# Mutating a nanobody against glutathione S-transferase kappa

The nanobody studied here covers a mostly helical surface of glutathione S-transferase kappa from Hypocreales, where nonpolar side chains lie among charged ones. All structures and binding effects described below come from computation, not experiment.

Target sequence: MPSARIDVYLDFASSFSYIAFADLEANREKLAANGVTIEYHPIFLGGINDASGNKPPWSLPAKAAYLSYDTPRALRRVGLSHLQTPDDLMAFGMTVQPLRAIHYIRAHYPKPVFLAAFHFLIDRFWTAPNRKIGDADVLRQVLLEATETVSGGPKLFTTAQVDEIMDGRAAFKDSLKKETDEALAKGAFGAPWIWATNAKGQEEPFFGSDRFNHVYAFLEIPFQDIAVLAPSKL

Starting binder sequence: EVQLVESGGGLVQPGGSLRLSCAASGFTLDDYWMSWVRQAPGKGLEWIGRINPIGFTKYNPSLKSLVTISRDNSKNTLYLQMNSLRAEDTATYYCARLKPGSIEPEYWGQGTTVTVSS

Structure prediction before any mutation:
């Protein structure tokens, strides 16, 4: 019986959101077997930064230099070494159009379709040639291309369904605002923001894609933590 | 074509209040970051504040207790409410649409003039 949960607030504009998504989806069945459910909350990172006063980490030159080492490590760990930053990430990061679209999809389609669509959109944002899904014409085209996996398979949507999704974005402006406000009320200053609830009903925040050992310890579930091993004896 | 038309300026007494409007056409207002800027006679541009696509506002710290930015998406109109006006608030007031991913304006209105005088 599931008694614990991980709420993840994330945006297409965050490569660390993609890393967290990939890590959690790789563990979904094991987490469920340990009574842990996962809920994804698409939010507008630009709005989080604006309201909290935070800035993208690469806007400080010393952090940008460090990220040239740190980002490849984080991507490699989850098998995402192929990701590439768009040339103009600030312009690409105007993601309200795909965020409203994915809120429509979450409300009107089964969870597997929502997860596949989210995965496809964030993958095309971060895979060369990078797709600027913040542009409505580009978003429409990427939704027409979307498949059950990022590497292929049956199409997720018919042309009529894509048209309905595109028209439906307007009805989900308040939904996007509400969940972005919810993340801020829970202390968010960036993405991914993780709100974990353990089996005792206690709640704690975690920031980024590199805190899952702390998340799993807080959830009191079995996991393998970082340890130095003695040299192998063969 | 993108157009921004400010209105609501005029003569107002010190201590008074005024609401400026910015009617947007050629684009959907809440798809973009929007800003208010003013220019006092003989002075440079002074940033007042901005509103992002989901409605969060940020203000120039020196002005934030005196101004409020809002919008009406059904009328595609941006507003600037100004209270407790002083002579130094005399300026031409502009609304602007910001470049995607930038604080830099890409489209400007013609401006509306506010004069604060006894």
């Amino acid at each position: 019986m599931p008694s614990a949960r991980i709420d993840v607030y994330l945006d297409f504009a965050s490569s660390f959101s993609y890393i967290a998504f990939a890590d959690l989806e790789a563990n979904r069945e094991k987490l469920a077997a340990n009574g842990v459910t996962i809920e994804y909350h698409p939010i507008f990172l630009g709005g989080i930064n604006d309201a909290s006063g935070n800035k993208p980490p690469w806007s400080l030159p010393a952090k940008a230099a460090y990220l040239s080492y740190d980002t490849p490590r984080a991507l490699r760990r989850v098998g995402l070494s192929h990701l590439q930053t768009p040339d103009d990430l600030m312009a690409f990061g105007m993601t309200v159009q795909p965020l409203r679209a994915i809120h429509y999809i979450r409300a009107h389609y089964p969870k597997p379709v929502f997860l596949a669509a989210f995965h496809f959109l964030i993958d095309r944002f971060w895979t060369a040639p990078n797709r600027k899904i913040g542009d409505a014409d580009v978003l429409r085209q990427v939704l027409l291309e979307a498949t059950e996996t990022v590497s292929g398979g049956p199409k997720l949507f018919t042309t009529a369904q894509v048209d309905e999704i595109m028209d439906g974005r307007a009805a989900f402006k308040d939904s996007l605002k509400k969940e972005t406000d919810e993340a801020l009320a829970k202390g968010a200053f960036g993405a991914p923001w993780i709100w974990a609830t353990n089996a005792k009903g206690q709640e704690e925040p975690f920031f980024g894609s590199d805190r899952f050992n702390h998340v799993y310890a807080f959830l009191e579930i079995p996991f393998q933590d970082i340890a130095v091993l003695a040299p192998s004896k063969l | 074509e993108v157009q921004l038309v400010e209105s609501g300026g005029g003569l107002v007494q010190p201590g008074g209040s005024l609401r400026l409007s910015c009617a947007a056409s050629g684009f959907t207002l809440d798809d973009y970051w929007m800003s208010w800027v003013r220019q006092a006679p003989g002075k440079g541009l002074e940033w007042i504040g901005r509103i992002n696509p989901i409605g969060f506002t940020k203000y120039n710290p020196s002005l934030k207790s005196l101004v409020t930015i809002s919008r009406d998406n059904s009328k595609n109109t941006l507003y600037l409410q100004m209270n407790s006006l002083r002579a130094e608030d005399t300026a031409t007031y502009y609304c602007a649409r910001l470049k995607p991913g930038s604080i830099e304006p890409e489209y400007w209105g013609q401006g509306t003039t506010v004069t604060v005088s006894s």

Residues are numbered sequentially along each chain, without an antibody numbering scheme. Each step mutates the reference, meaning the best design so far, and is compared with it.

## W33R

Binder W33, in CDR1, rests against target G46, D50 and M94. Is the W33R variant predicted to retain less affinity than the reference?

Yes, it retains less, and its placement on the target is uncertain. A flexible, charged arginine probably cannot replace the broad packing face of an aromatic ring.

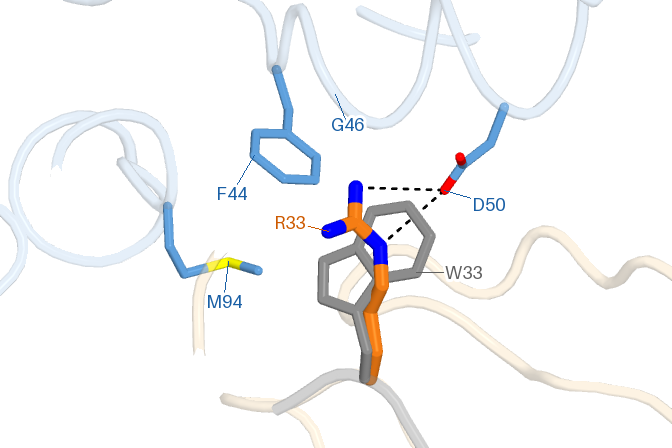
W33R is shown with the old side chain in gray, the new one in orange, and target F44, G46, D50 and M94 in blue. Here and below, any dashes link polar atoms that lie close in one sampled model; the text follows the consensus of the predictions, so the two can differ.

## I54H and P100F

Binder I54, in CDR2, touches target F44, L176 and T180, while binder P100, in CDR3, meets target A91 and M94. Does I54H with P100F make a better, worse or equivalent binder?

A worse one, by prediction, with no reliable bound model. Polar histidine may suit the nonpolar patch poorly, or phenylalanine may crowd its neighbors.

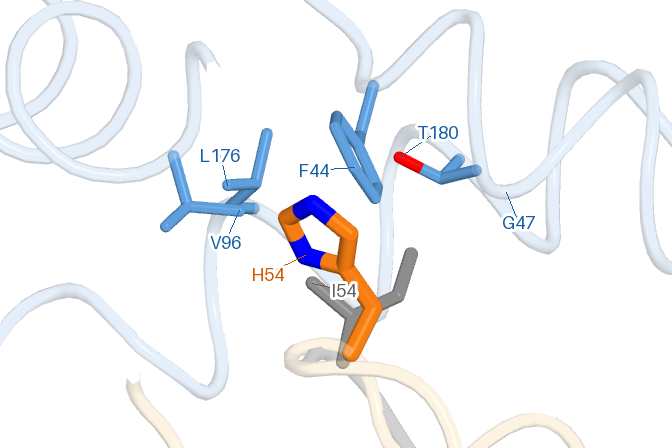
I54H is laid onto the earlier design's pose beside target F44, L176 and T180.

## N52K and P53Q

In CDR2, binder N52 hydrogen-bonds to target D50, and binder P53 nestles against target F44 and V96. Should N52K with P53Q make the binder stickier?

No, it is predicted to be less sticky, and its position is unresolved. Both replacements are longer and polar, so either might fit badly in this close-lying loop.

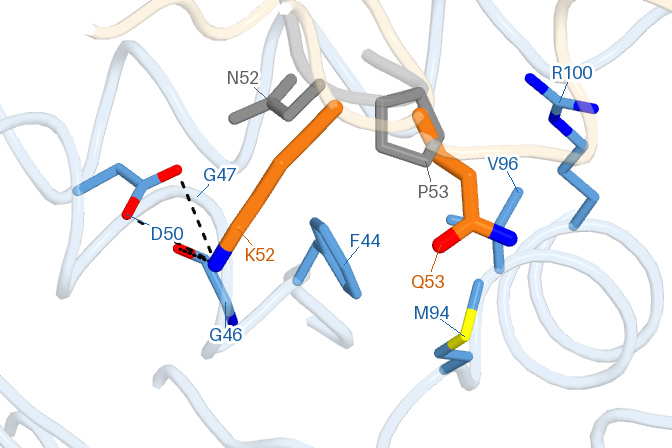
N52K and P53Q appear with target F44, D50 and V96.

## D30Q and G101V

Binder D30, in CDR1, forms a salt bridge with target K173 and a backbone hydrogen bond to target R100. Binder G101, in CDR3, only grazes target M90 and M94. What do D30Q and G101V do to affinity?

They reduce predicted affinity, leaving no dependable contacts to inspect. Losing the charge that pairs with K173 is a plausible cause, though valine could also strain CDR3.

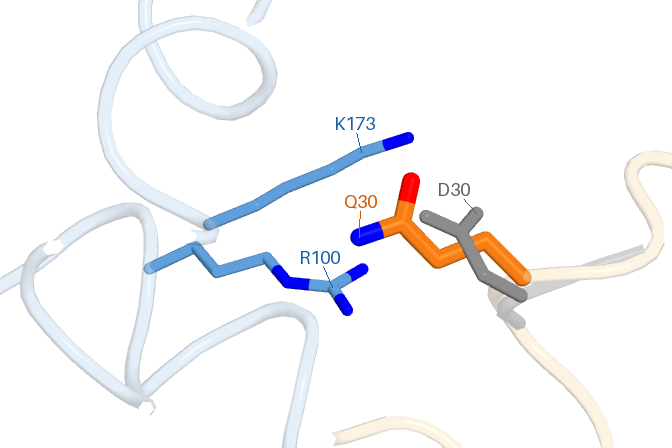
D30Q is overlaid on the earlier design's pose near target R100 and K173.

## F56Y

Binder F56, in CDR2, lies across target G47, A51, T180, D181 and L184. Would you expect F56Y to loosen the binder's hold?

No, the predicted hold tightens, and this variant becomes the reference. Tyrosine keeps those contacts and adds hydrogen bonds to the side chain and backbone of target D181. Its hydroxyl, the only chemical difference, likely accounts for the gain.

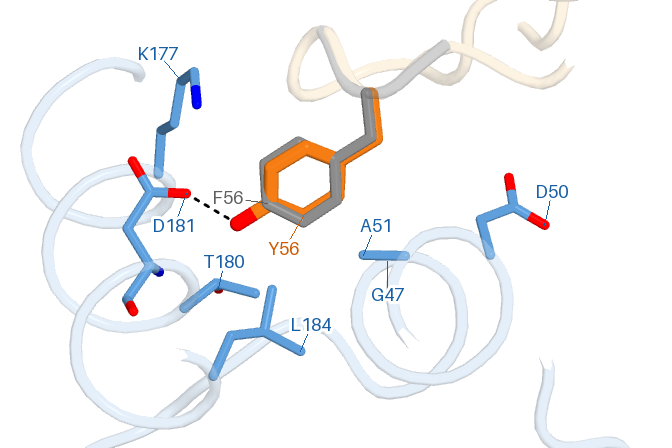
F56Y is shown among target G47, A51, T180, D181 and L184.

## I54E and K58N

Binder I54 sits against target F44, L176 and T180, whereas binder K58, also in CDR2, has no consistent partner. Does the variant with I54E and K58N retain less computed affinity than the reference?

Yes, far less, and no trustworthy complex emerges. The likelier cause is glutamate, since burying a charge against nonpolar side chains is costly, but K58N may contribute.

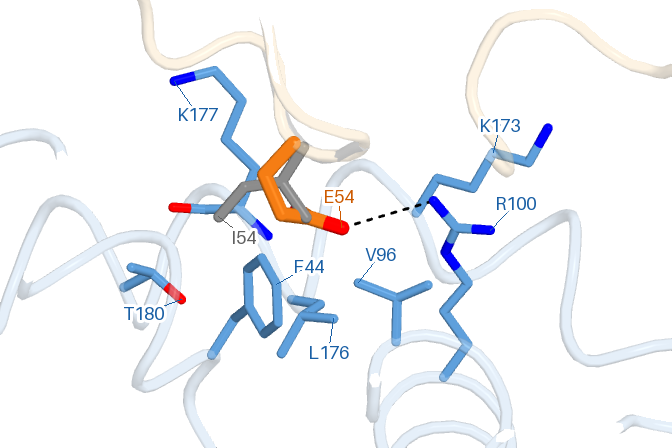
I54E appears with target F44, L176 and T180.

## D30N and D31S

Binder D30 pairs with target K173. Its CDR1 neighbor D31 forms a salt bridge with target R100 and a hydrogen bond with target Q97. With D30N and D31S, is the binder better, worse or equivalent?

It is predicted to be far worse and cannot be placed reliably. Neutralizing both aspartates probably removes the loop's attraction to this positively charged patch.

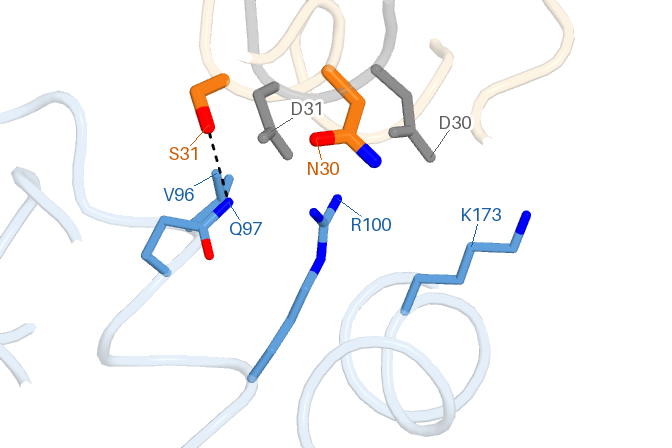
D30N and D31S are drawn with target Q97, R100 and K173.

## I54Y and G101Y

Binder I54 contacts target F44, L176 and T180, and binder G101 brushes target M90, A91 and M94. Do I54Y and G101Y make the binder stickier?

No, the prediction is far less sticky, with the bound arrangement in doubt. One or both sites may lack room for a bulky ring.

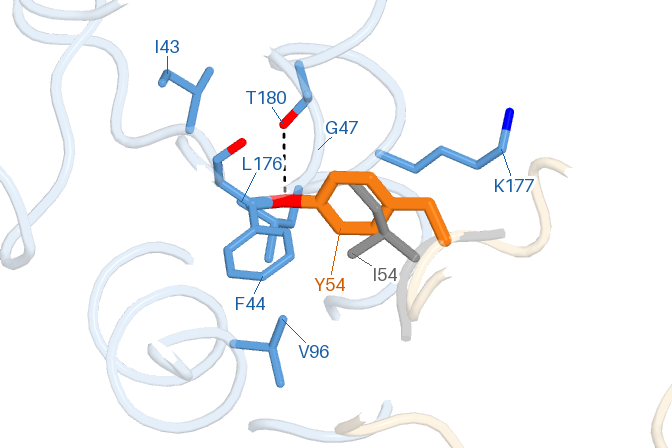
I54Y is shown near target F44, V96, L176 and T180.

## P53L

In the current reference, binder P53 leans on target V96. What does P53L do to affinity?

It sharply reduces predicted affinity and leaves the binder's orientation unclear. Leucine is also nonpolar, so proline's compact shape or its restraint on the CDR2 backbone is probably what matters.

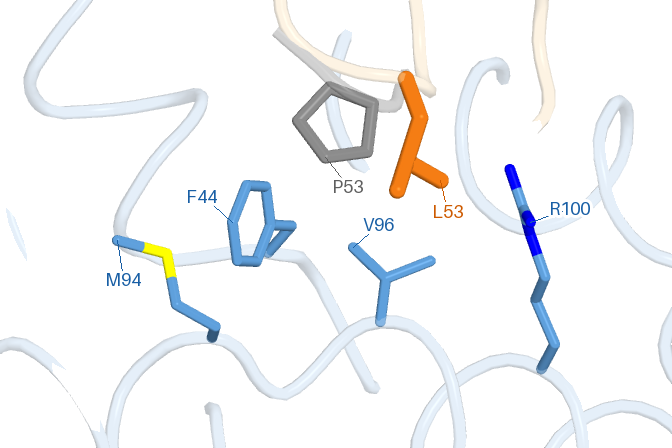
P53L appears beside target F44, M94, V96 and R100.

## D30Q and R50H

Binder D30 engages target K173 and R100, while binder R50, in CDR2, forms a salt bridge with target D50. Would you expect D30Q with R50H to loosen the hold?

Yes, the computed hold loosens, and no clear binding geometry results. Glutamine is neutral, and histidine is short and mostly uncharged, so both salt bridges are presumably lost.

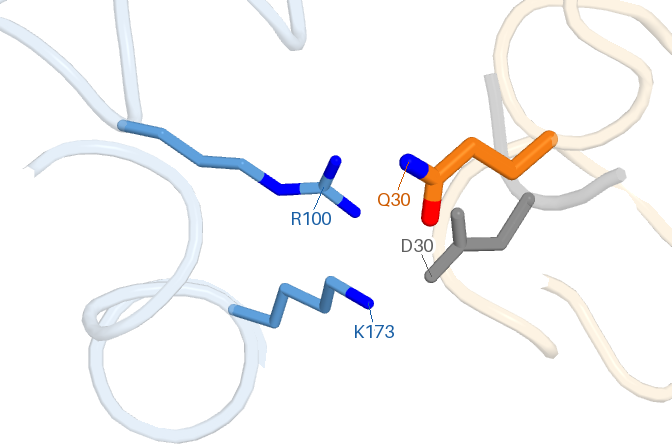
D30Q is drawn with target R100 and K173.

## I54L and Y56A

Binder I54 touches target F44, L176 and T180. Binder Y56 covers target G47, A51, T180 and L184 and hydrogen-bonds to D181. Is the variant with I54L and Y56A predicted to retain less affinity than the reference?

No, it holds more, and both mutations carry forward. L54 keeps isoleucine's partners and also reaches target K177, while binder D30 gains a salt bridge with target R100. A56 makes no lasting contact. Leucine's different branching may fit well enough to outweigh the missing ring, although neither mutation is tested alone.

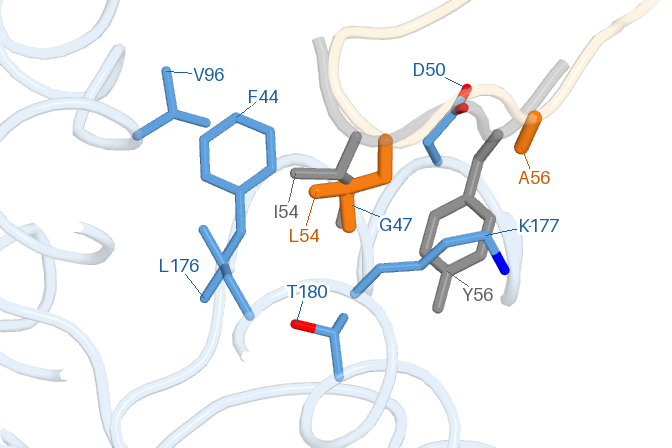
I54L and Y56A are shown with target F44, G47, L176, K177 and T180.

## W33Y

Binder W33 now lies against target F44, G46, D50 and M94. Does W33Y give a better, worse or equivalent binder?

A better one, by prediction, and it becomes the reference. Y33 gives up G46, keeps the other contacts and adds a hydrogen bond to target D50. Elsewhere, binder D30 loses its salt bridge with target R100, and binder K58 loses a hydrogen bond to the backbone of target D50. Aromatic packing with a well-placed hydroxyl seems to more than compensate.

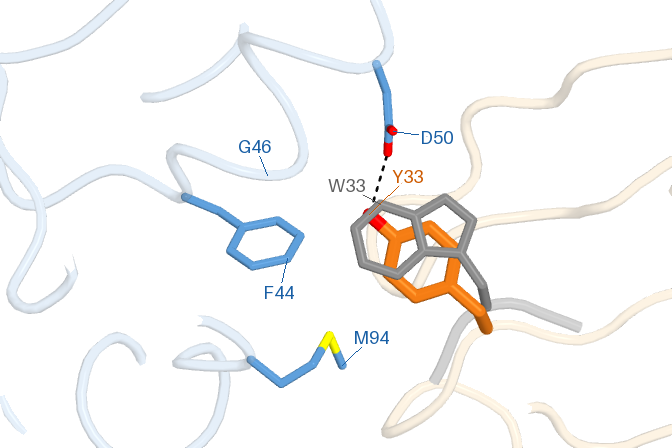
W33Y appears among target F44, G46, D50 and M94.

## N52G and A56Y

Binder N52 hydrogen-bonds to target D50, and binder A56 has no regular partner. Do N52G and A56Y make the binder stickier?

Yes, it is predicted to be stickier, and both mutations join the reference. G52 only skims target D50, while Y56 spreads over target G47, D50, A51, K177, T180 and L184 and hydrogen-bonds to D181. The restored ring plausibly helps, and glycine may give it room, but their shares cannot be separated.

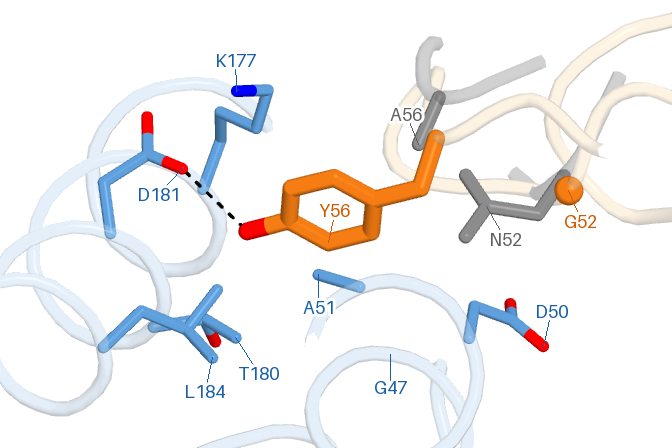
N52G and A56Y are drawn with target G47, D50, A51, D181 and L184.

## P100E and I103T

In CDR3, binder P100 touches target M94, and binder I103 makes no persistent contact. What do P100E and I103T do to affinity?

They leave predicted affinity about the same, so the reference stands. E100 meets target A91 and M94 and forms a salt bridge with target K132, while T103 stays uninvolved. The added contacts bring no evident gain, and the structure does not explain why.

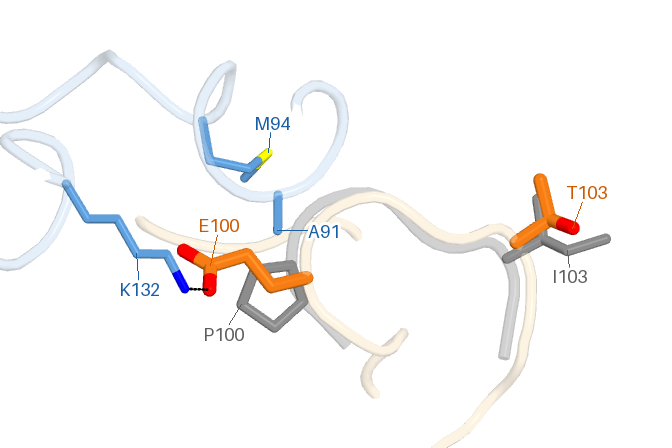
P100E and I103T are shown with target A91, M94 and K132.

## The resulting design

The best design carries W33Y, N52G, I54L and F56Y. It is predicted to bind far better than the start, and its interface is modelled with confidence.

Final binder sequence: EVQLVESGGGLVQPGGSLRLSCAASGFTLDDYYMSWVRQAPGKGLEWIGRIGPLGYTKYNPSLKSLVTISRDNSKNTLYLQMNSLRAEDTATYYCARLKPGSIEPEYWGQGTTVTVSS

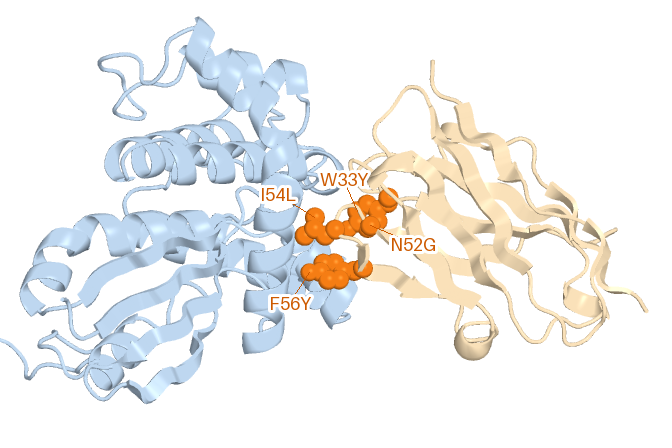
The whole final complex shows the target in pale blue, the binder in pale orange, and side chains that differ from the start as orange spheres.

## What this target wants from a binder

The predictions favor an interface carried by CDR1 and CDR2. They prefer aspartates at binder positions 30 and 31, facing target K173 and R100, and arginine at 50, facing target D50. Against the nonpolar patch around target F44, they favor proline at binder position 53 and an aliphatic side chain at 54, leucine in the best design. Binder tyrosines at 33 and 56 combine ring packing with hydrogen bonds to target D50 and D181. Binder position 52 can be as small as glycine, and 100 accepts proline or glutamate.

The clearest things to avoid are arginine at binder position 33 and leucine at 53. On the less direct evidence of paired mutations, the predictions also disfavor neutralizing binder positions 30, 31 and 50, putting charged or aromatic residues at 54, and adding bulk at 52 or 101.